Interviewer: The target is an ArsR family transcriptional regulator from Alphaproteobacteria, with this sequence: MRQDVKPEFCCAHKPMALGLAALSHPARIEILRHVSGLHASCCKDVVGHLRLAQSTVSQHLKVLVEAGLLRMRPEGQSSRYEVDTEALGSLASELAELASACSNAQNMKSLHSNDGKRGPALND

The starting minibinder is: PPPPSSEAEAMREVMRAGRELGEMPRETLRDLAEILARFAGADSPEARERFYELLLMLARIAREMEAQ

Structure prediction before any mutation:
Amino acid sequence: MRQDVKPEFCCAHKPMALGLAALSHPARIEILRHVSGLHASCCKDVVGHLRLAQSTVSQHLKVLVEAGLLRMRPEGQSSRYEVDTEALGSLASELAELASACSNAQNMKSLHSNDGKRGPALND
Amino acid sequence: PPPPSSEAEAMREVMRAGRELGEMPRETLRDLAEILARFAGADSPEARERFYELLLMLARIAREMEAQ
Repeated sequence: MRQDVKPEFCCAHKPMALGLAALSHPARIEILRHVSGLHASCCKDVVGHLRLAQSTVSQHLKVLVEAGLLRMRPEGQSSRYEVDTEALGSLASELAELASACSNAQNMKSLHSNDGKRGPALND
Repeated sequence: PPPPSSEAEAMREVMRAGRELGEMPRETLRDLAEILARFAGADSPEARERFYELLLMLARIAREMEAQ
């Protein structure tokens, strides 16, 4: 059977929008790349790599954690950040699905969907 | 009155992010494409290219929608 209950569908798209917004900043992309290529990264490691102020890096890390792309865990007196592999994989899959939908629409470059008769919104 | 669509709101947020991505250097978009391909489970040059083209397409669509 189908799942046409819209609320679940709405919730599924909200994480993609949040994840994309979190990645719409060059510094956050670089942070994500750094953390994904390393392991057990703390804020100091990220600060040293990016040459940004520690408070700026901390704000970016918070955005990524709130979007669900990173996990934060306490470690002694500092925090460690790790990629949420499942969340990032889900984001990538959703983006790939969106691309397929957009490609299908572009393939309909055809005039069929146009019909040429959408024009009379009123009585012509 | 029809209720507002949460899908439409999420799509508008996606398009807004697409416009911001379109303002980024291509090297940054390539870094993001590499990350996406890796975590999609198919890290290959072909997969990275597909994600890169996807990001460019998203940015183009978002720009075209704004130009109206």

Designer: All the structures and binding effects discussed here are computed, not measured.

Interviewer: The first step changes the binder by M11F+M24Q+L32K. What happens?

Designer: It comes out far behind in the prediction, so the start remains the reference, the design each step builds on. Originally, binder M11 in helix 1 meets target L98, loop residue M24 covers target S24, H25, P26 and I29, and L32 in helix 2 also meets target I29. The variant cannot be placed reliably. Putting polar groups against I29 may hurt, but these changes cannot be judged separately.

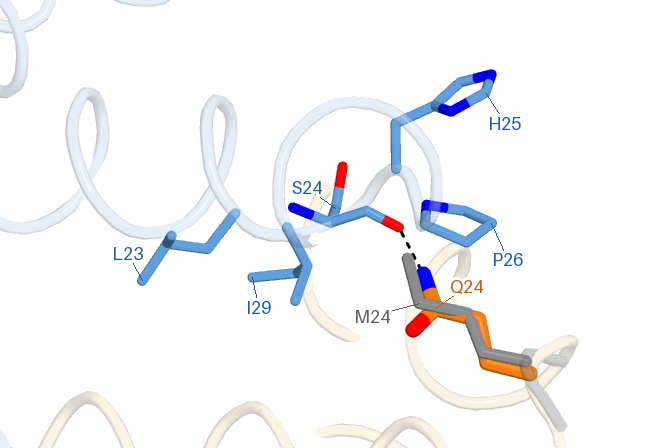
M24Q beside target L23, S24, H25, P26 and I29, with the old side chain gray, the new one orange and target residues blue. These views use one predicted model apiece and draw its polar contacts as dashes; a bond that most other predictions lack is treated as absent in the text.

Interviewer: What about L32F alone?

Designer: Predicted affinity is lower. The binder's leucine rests against target I29, whereas phenylalanine leaves the binding arrangement uncertain. Both are hydrophobic, so size or shape probably matters here. Leucine stays.

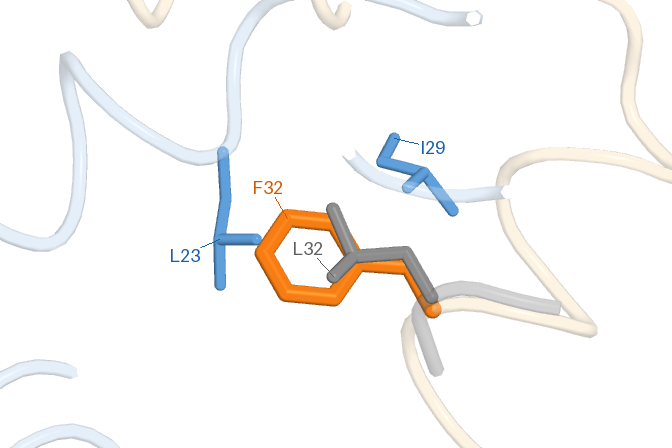
L32F with target L23 and I29.

Interviewer: And L36I, a turn further along helix 2?

Designer: That is strongly disfavored by the calculation. Binder L36 sits against target A92 and L95, and with isoleucine no dependable complex emerges. Isoleucine is the same size but branches nearer the backbone, which suggests a closely shaped fit.

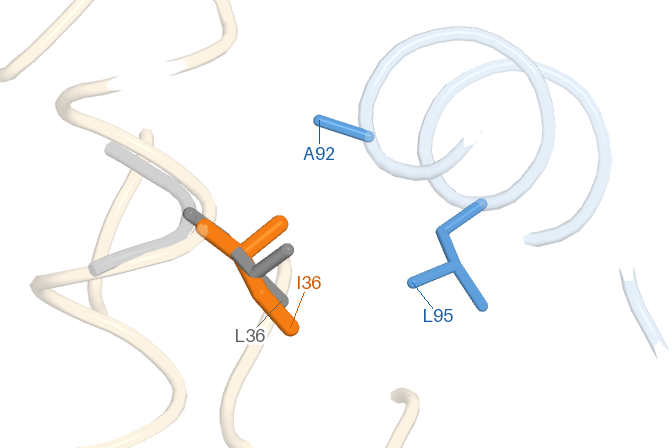
L36I with target A92 and L95.

Interviewer: How does V14L+I35L+F39Y fare?

Designer: It comes out ahead in the prediction and becomes the reference. In helix 1, V14 lay against target A17 and L20, while L14 only grazes those and L98. In helix 2, L35 keeps the isoleucine's contact with target L32 but gives up R33 and L88. Binder Y39 covers target S36, V83, T85 and L88 as phenylalanine did, bringing a hydroxyl to a partly polar patch. Binder L21 also gains contact with target L20 and S24. No single change can take the credit.

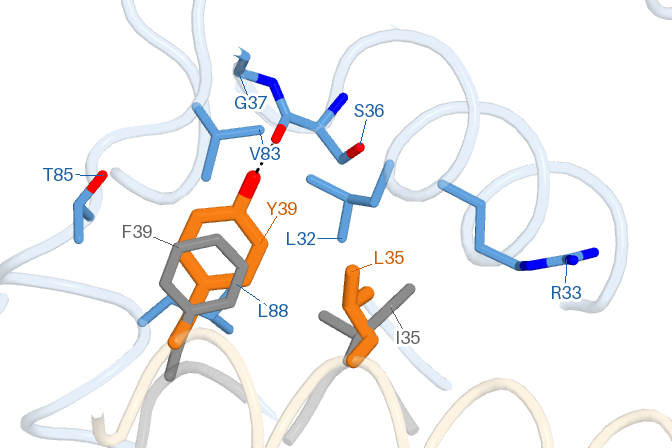
F39Y and I35L among target L32, R33, S36, V83, T85 and L88.

Interviewer: What does Y39F+I61A+A62G do?

Designer: It is predicted to be tolerated, finishing about level, and the reference stands. The binder shifts, but F39 touches the same target residues as Y39. Positions 61 and 62, in helix 3, have no consistent target contact before or after. The hydroxyl looks dispensable, at least in this combination.

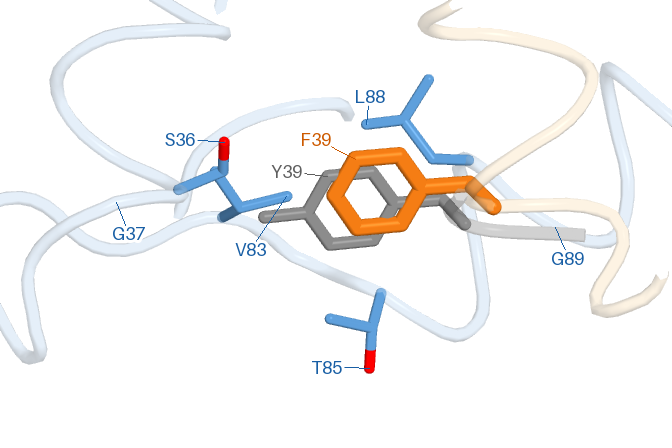
Y39F with target S36, V83, T85 and L88.

Interviewer: Suppose the change is I61E.

Designer: Predicted affinity is higher, and this is the new reference. Where isoleucine had no lasting partner, glutamate forms a salt bridge with target K6, though it also lies near the negative target E8. The binder repositions: its E9 pairs with target K14, its A40 meets target A92, and its L21 leaves target L20. The new attractions plausibly outweigh the repulsion.

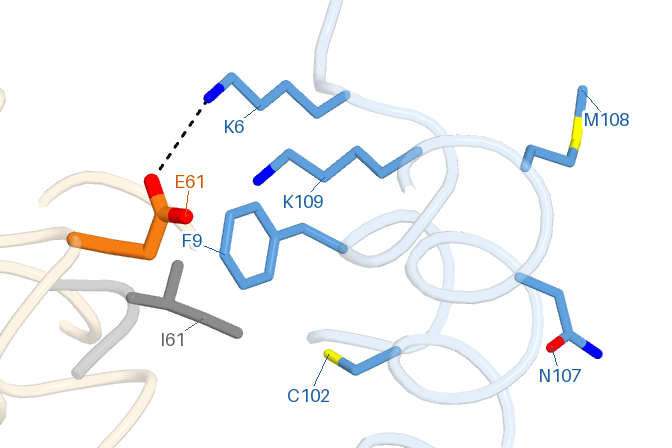
I61E with target K6, F9, C102 and N107 through K109.

Interviewer: What about L58R, also in helix 3?

Designer: It is predicted to be severely damaging. Leucine lightly brushes target F9 and L20, while arginine skims target C102 and Q106 in a shifted complex. Binder E9 loses its salt bridge to target K14, and binder E13 and A17 lose target L18 and A21. A long, charged side chain may be unwelcome in that nonpolar space, unsettling helix 1 as the binder adjusts.

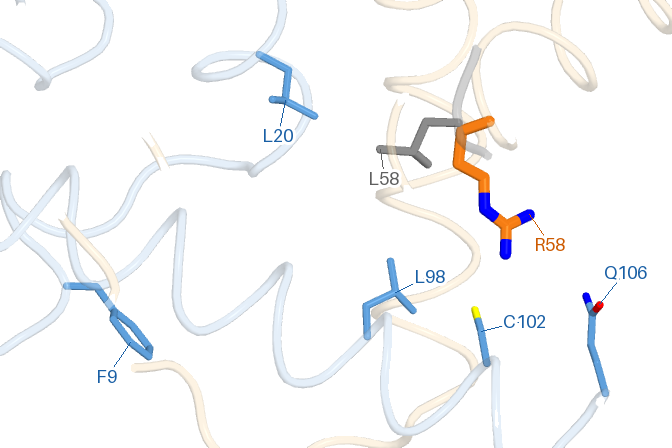
L58R with target F9, L20, L98, C102 and Q106.

Interviewer: How does L36Q compare with the reference?

Designer: It falls far behind in the prediction. Leucine's packing against target A92 and L95 gives way to a complex with no trustworthy arrangement. Those target side chains offer an amide no hydrogen bonds, so burying glutamine is probably costly.

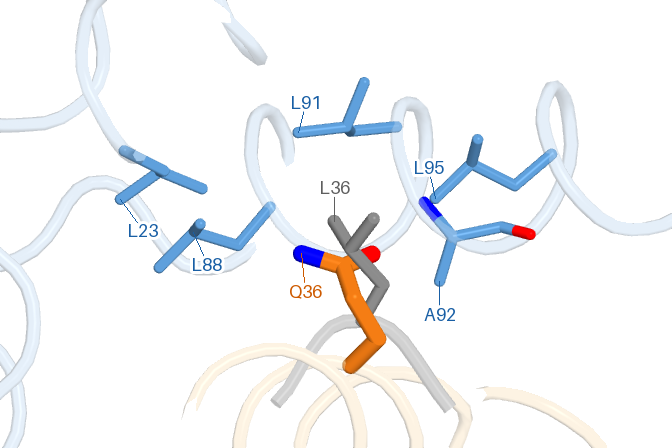
L36Q with target L23, L88, L91, A92 and L95.

Interviewer: And L36R?

Designer: Predicted affinity is much lower, and L36 is kept. The variant's placement is too uncertain to assign contacts. My inference is that arginine is both too long and too polar for leucine's spot against target A92 and L95.

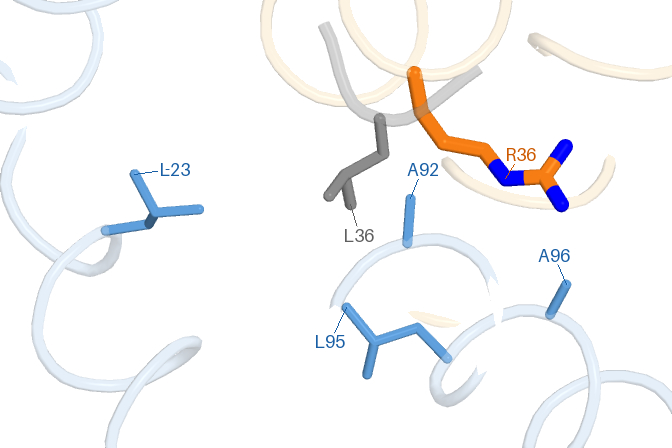
L36R laid onto the reference's pose, with target L23, A92, L95 and A96.

Interviewer: What comes of E20H+M24L+A40M?

Designer: The set is disfavored by the calculation. Binder H20 only grazes target S24, which glutamate packed against. In the loop, L24 holds target S24 and P26 but lacks methionine's reach to H25 and I29. Binder M40 meets target A92, as alanine did. The complex shifts, so binder M11 gains target L98 and binder L14 gains target M16 and L20, while contacts with target K14 and L18 go. Reduced coverage by the loop may contribute, but it isn't isolated.

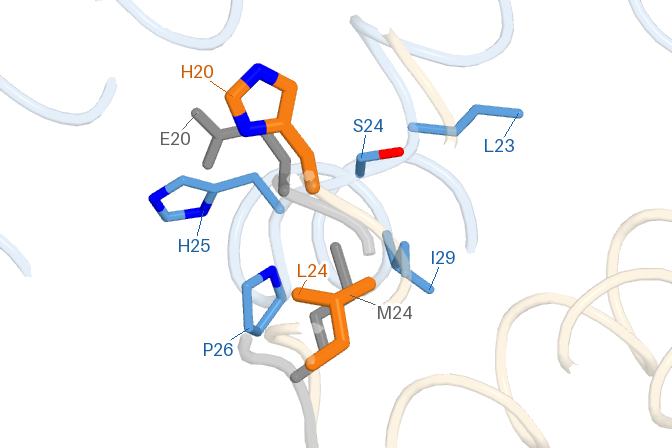
M24L and E20H with target L23, S24, H25, P26 and I29.

Interviewer: Where does E61A land?

Designer: Behind the reference in the prediction. Alanine escapes the like charge of target E8, but gives up the salt bridge to target K6 and finds no stable replacement. This supports the idea that the charge pair is worth having.

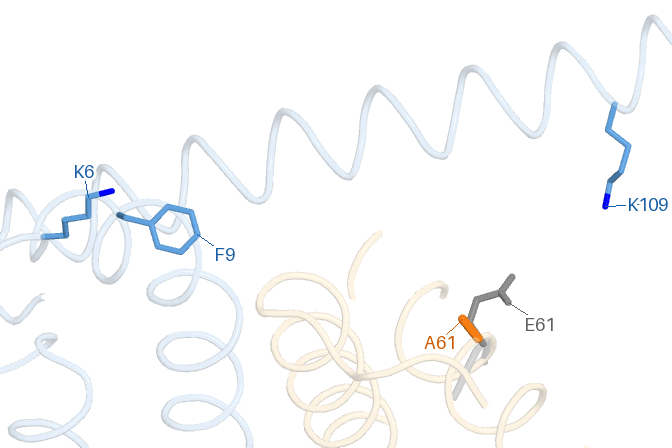
E61A with target K6, F9 and K109.

Interviewer: Take M11V+L32F+L54V, with a change in each helix.

Designer: Together they are predicted to be damaging. Binder M11 lies against target V5 and F9 in this reference, and valine loses both. Binder V54 retains target A99 but drops leucine's contacts with L95 and L98. Binder F32 adds target L20 to the existing L23 and I29. Elsewhere, binder L14 gains target M16, and binder A40 leaves target A92. The valines may be too short, though L32F was also unfavorable alone in an earlier background.

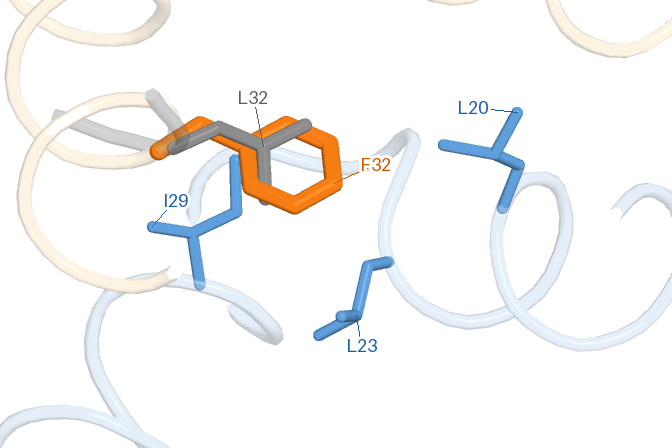
L32F with target L20, L23 and I29.

Interviewer: What is the result for L14Y?

Designer: Predicted affinity is lower. Leucine touches target F9 and A17; tyrosine keeps A17 but trades F9 for M16 and L20. Losing F9 or accommodating a bulky ring with a polar tip may cost more than the new packing returns.

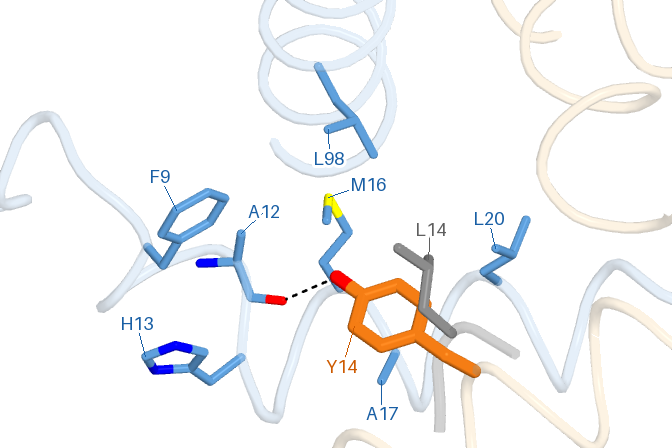
L14Y among target F9, M16, A17 and L20.

Interviewer: And E61R?

Designer: The calculation disfavors it, so glutamate stays. Arginine cannot make the salt bridge to the positive target K6 and settles on no other partner. Binder E9 also loses target K14, and binder L14 loses target A17. The position seems to call for negative charge rather than simply a long, polar side chain.

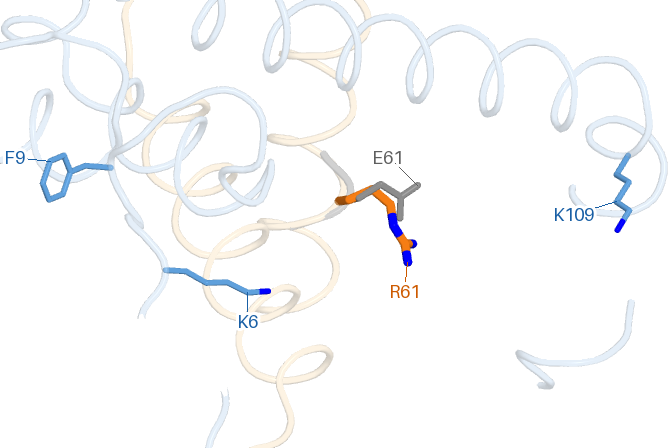
E61R with target K6, F9 and K109.

Interviewer: How about A40Y in helix 2?

Designer: It is predicted to be tolerated, with no clear difference, and is not carried forward. Alanine touches target A92, and tyrosine extends that to S93 and A96. There appears to be room here, but filling it brings no evident benefit.

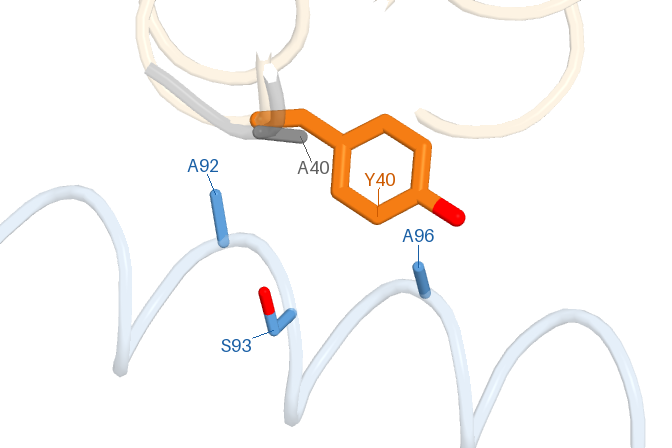
A40Y with target A92, S93 and A96.

Interviewer: What does T28S do, earlier in that helix?

Designer: It is favored by the calculation, and the variant becomes the reference. Threonine and serine both rest on target P26. Serine keeps the hydroxyl and sheds a methyl group, but the contacts do not explain the gain.

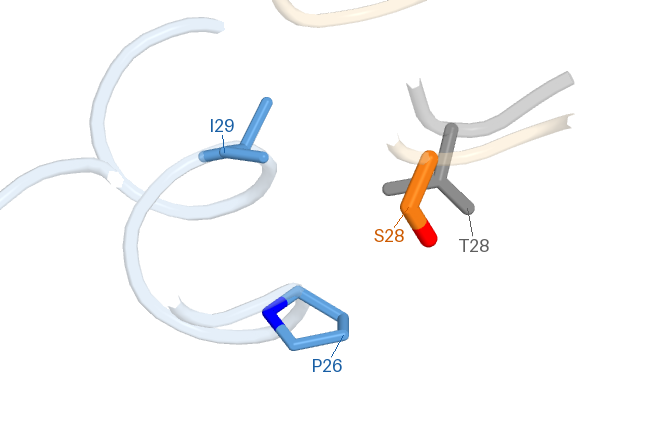
T28S with target P26 and I29.

Interviewer: And L36Y?

Designer: It comes out far behind in the prediction. Tyrosine keeps leucine's contacts with target A92 and L95 and adds L23 and L91. However, binder M11 and L58 lose target F9, and binder L14 loses target A17. The larger ring may act as a wedge, gaining local contact at the expense of the wider fit.

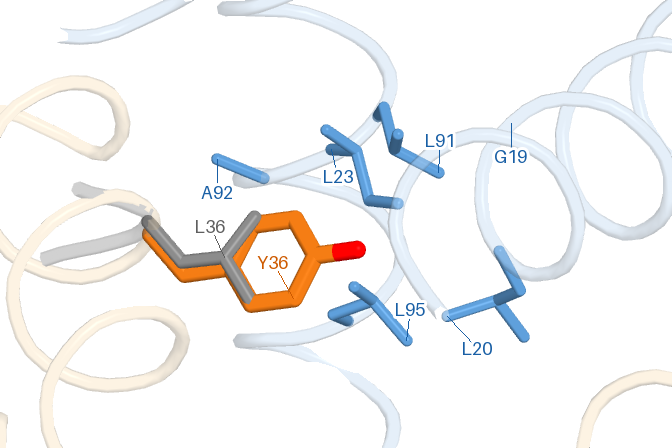
L36Y with target L23, L91, A92 and L95.

Interviewer: Which design is best overall?

Designer: The one carrying V14L+T28S+I35L+F39Y+I61E. Its predicted affinity is much higher than the start's, and its interface is modelled with confidence. Its sequence is: PPPPSSEAEAMRELMRAGRELGEMPRESLRDLAELLARYAGADSPEARERFYELLLMLAREAREMEAQ

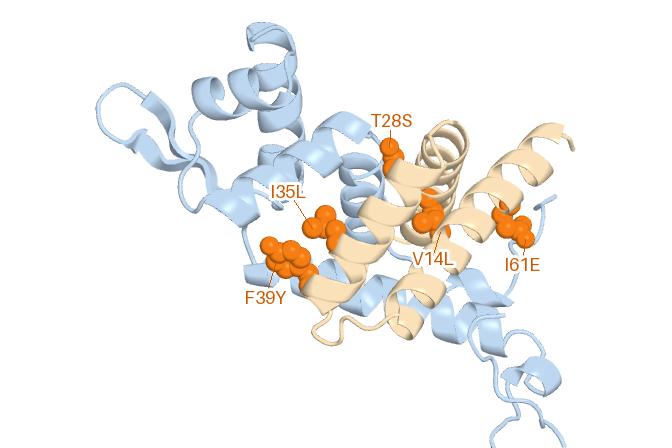
The whole final complex, with the target pale blue, the binder pale orange and side chains that differ from the start as orange spheres.

Interviewer: So what does this target want from a binder?

Designer: The predictions favor a closely fitted hydrophobic surface supported by salt bridges. The clearest preference is leucine at binder position 36, against target A92 and L95. Binder L32 meets target L23 and I29, L35 meets target L32, and L54 lies along target L95, L98 and A99. The loop's M24 spans target S24 to P26 and I29, and an aromatic ring at binder 39 covers the patch around target V83 and L88. Binder M11, L14, M57 and L58 gather around target F9. Several of these positions change only in groups or not at all, so their individual needs are less certain.

Among polar residues, the predictions favor glutamate at binder 61, facing target K6, and serine over threonine at 28. Binder E9 and D31 also pair with target K14 and R33. The changes to avoid are isoleucine, glutamine, arginine or tyrosine at binder 36, arginine at 58, tyrosine at 14, phenylalanine at 32, and loss of the negative charge at 61.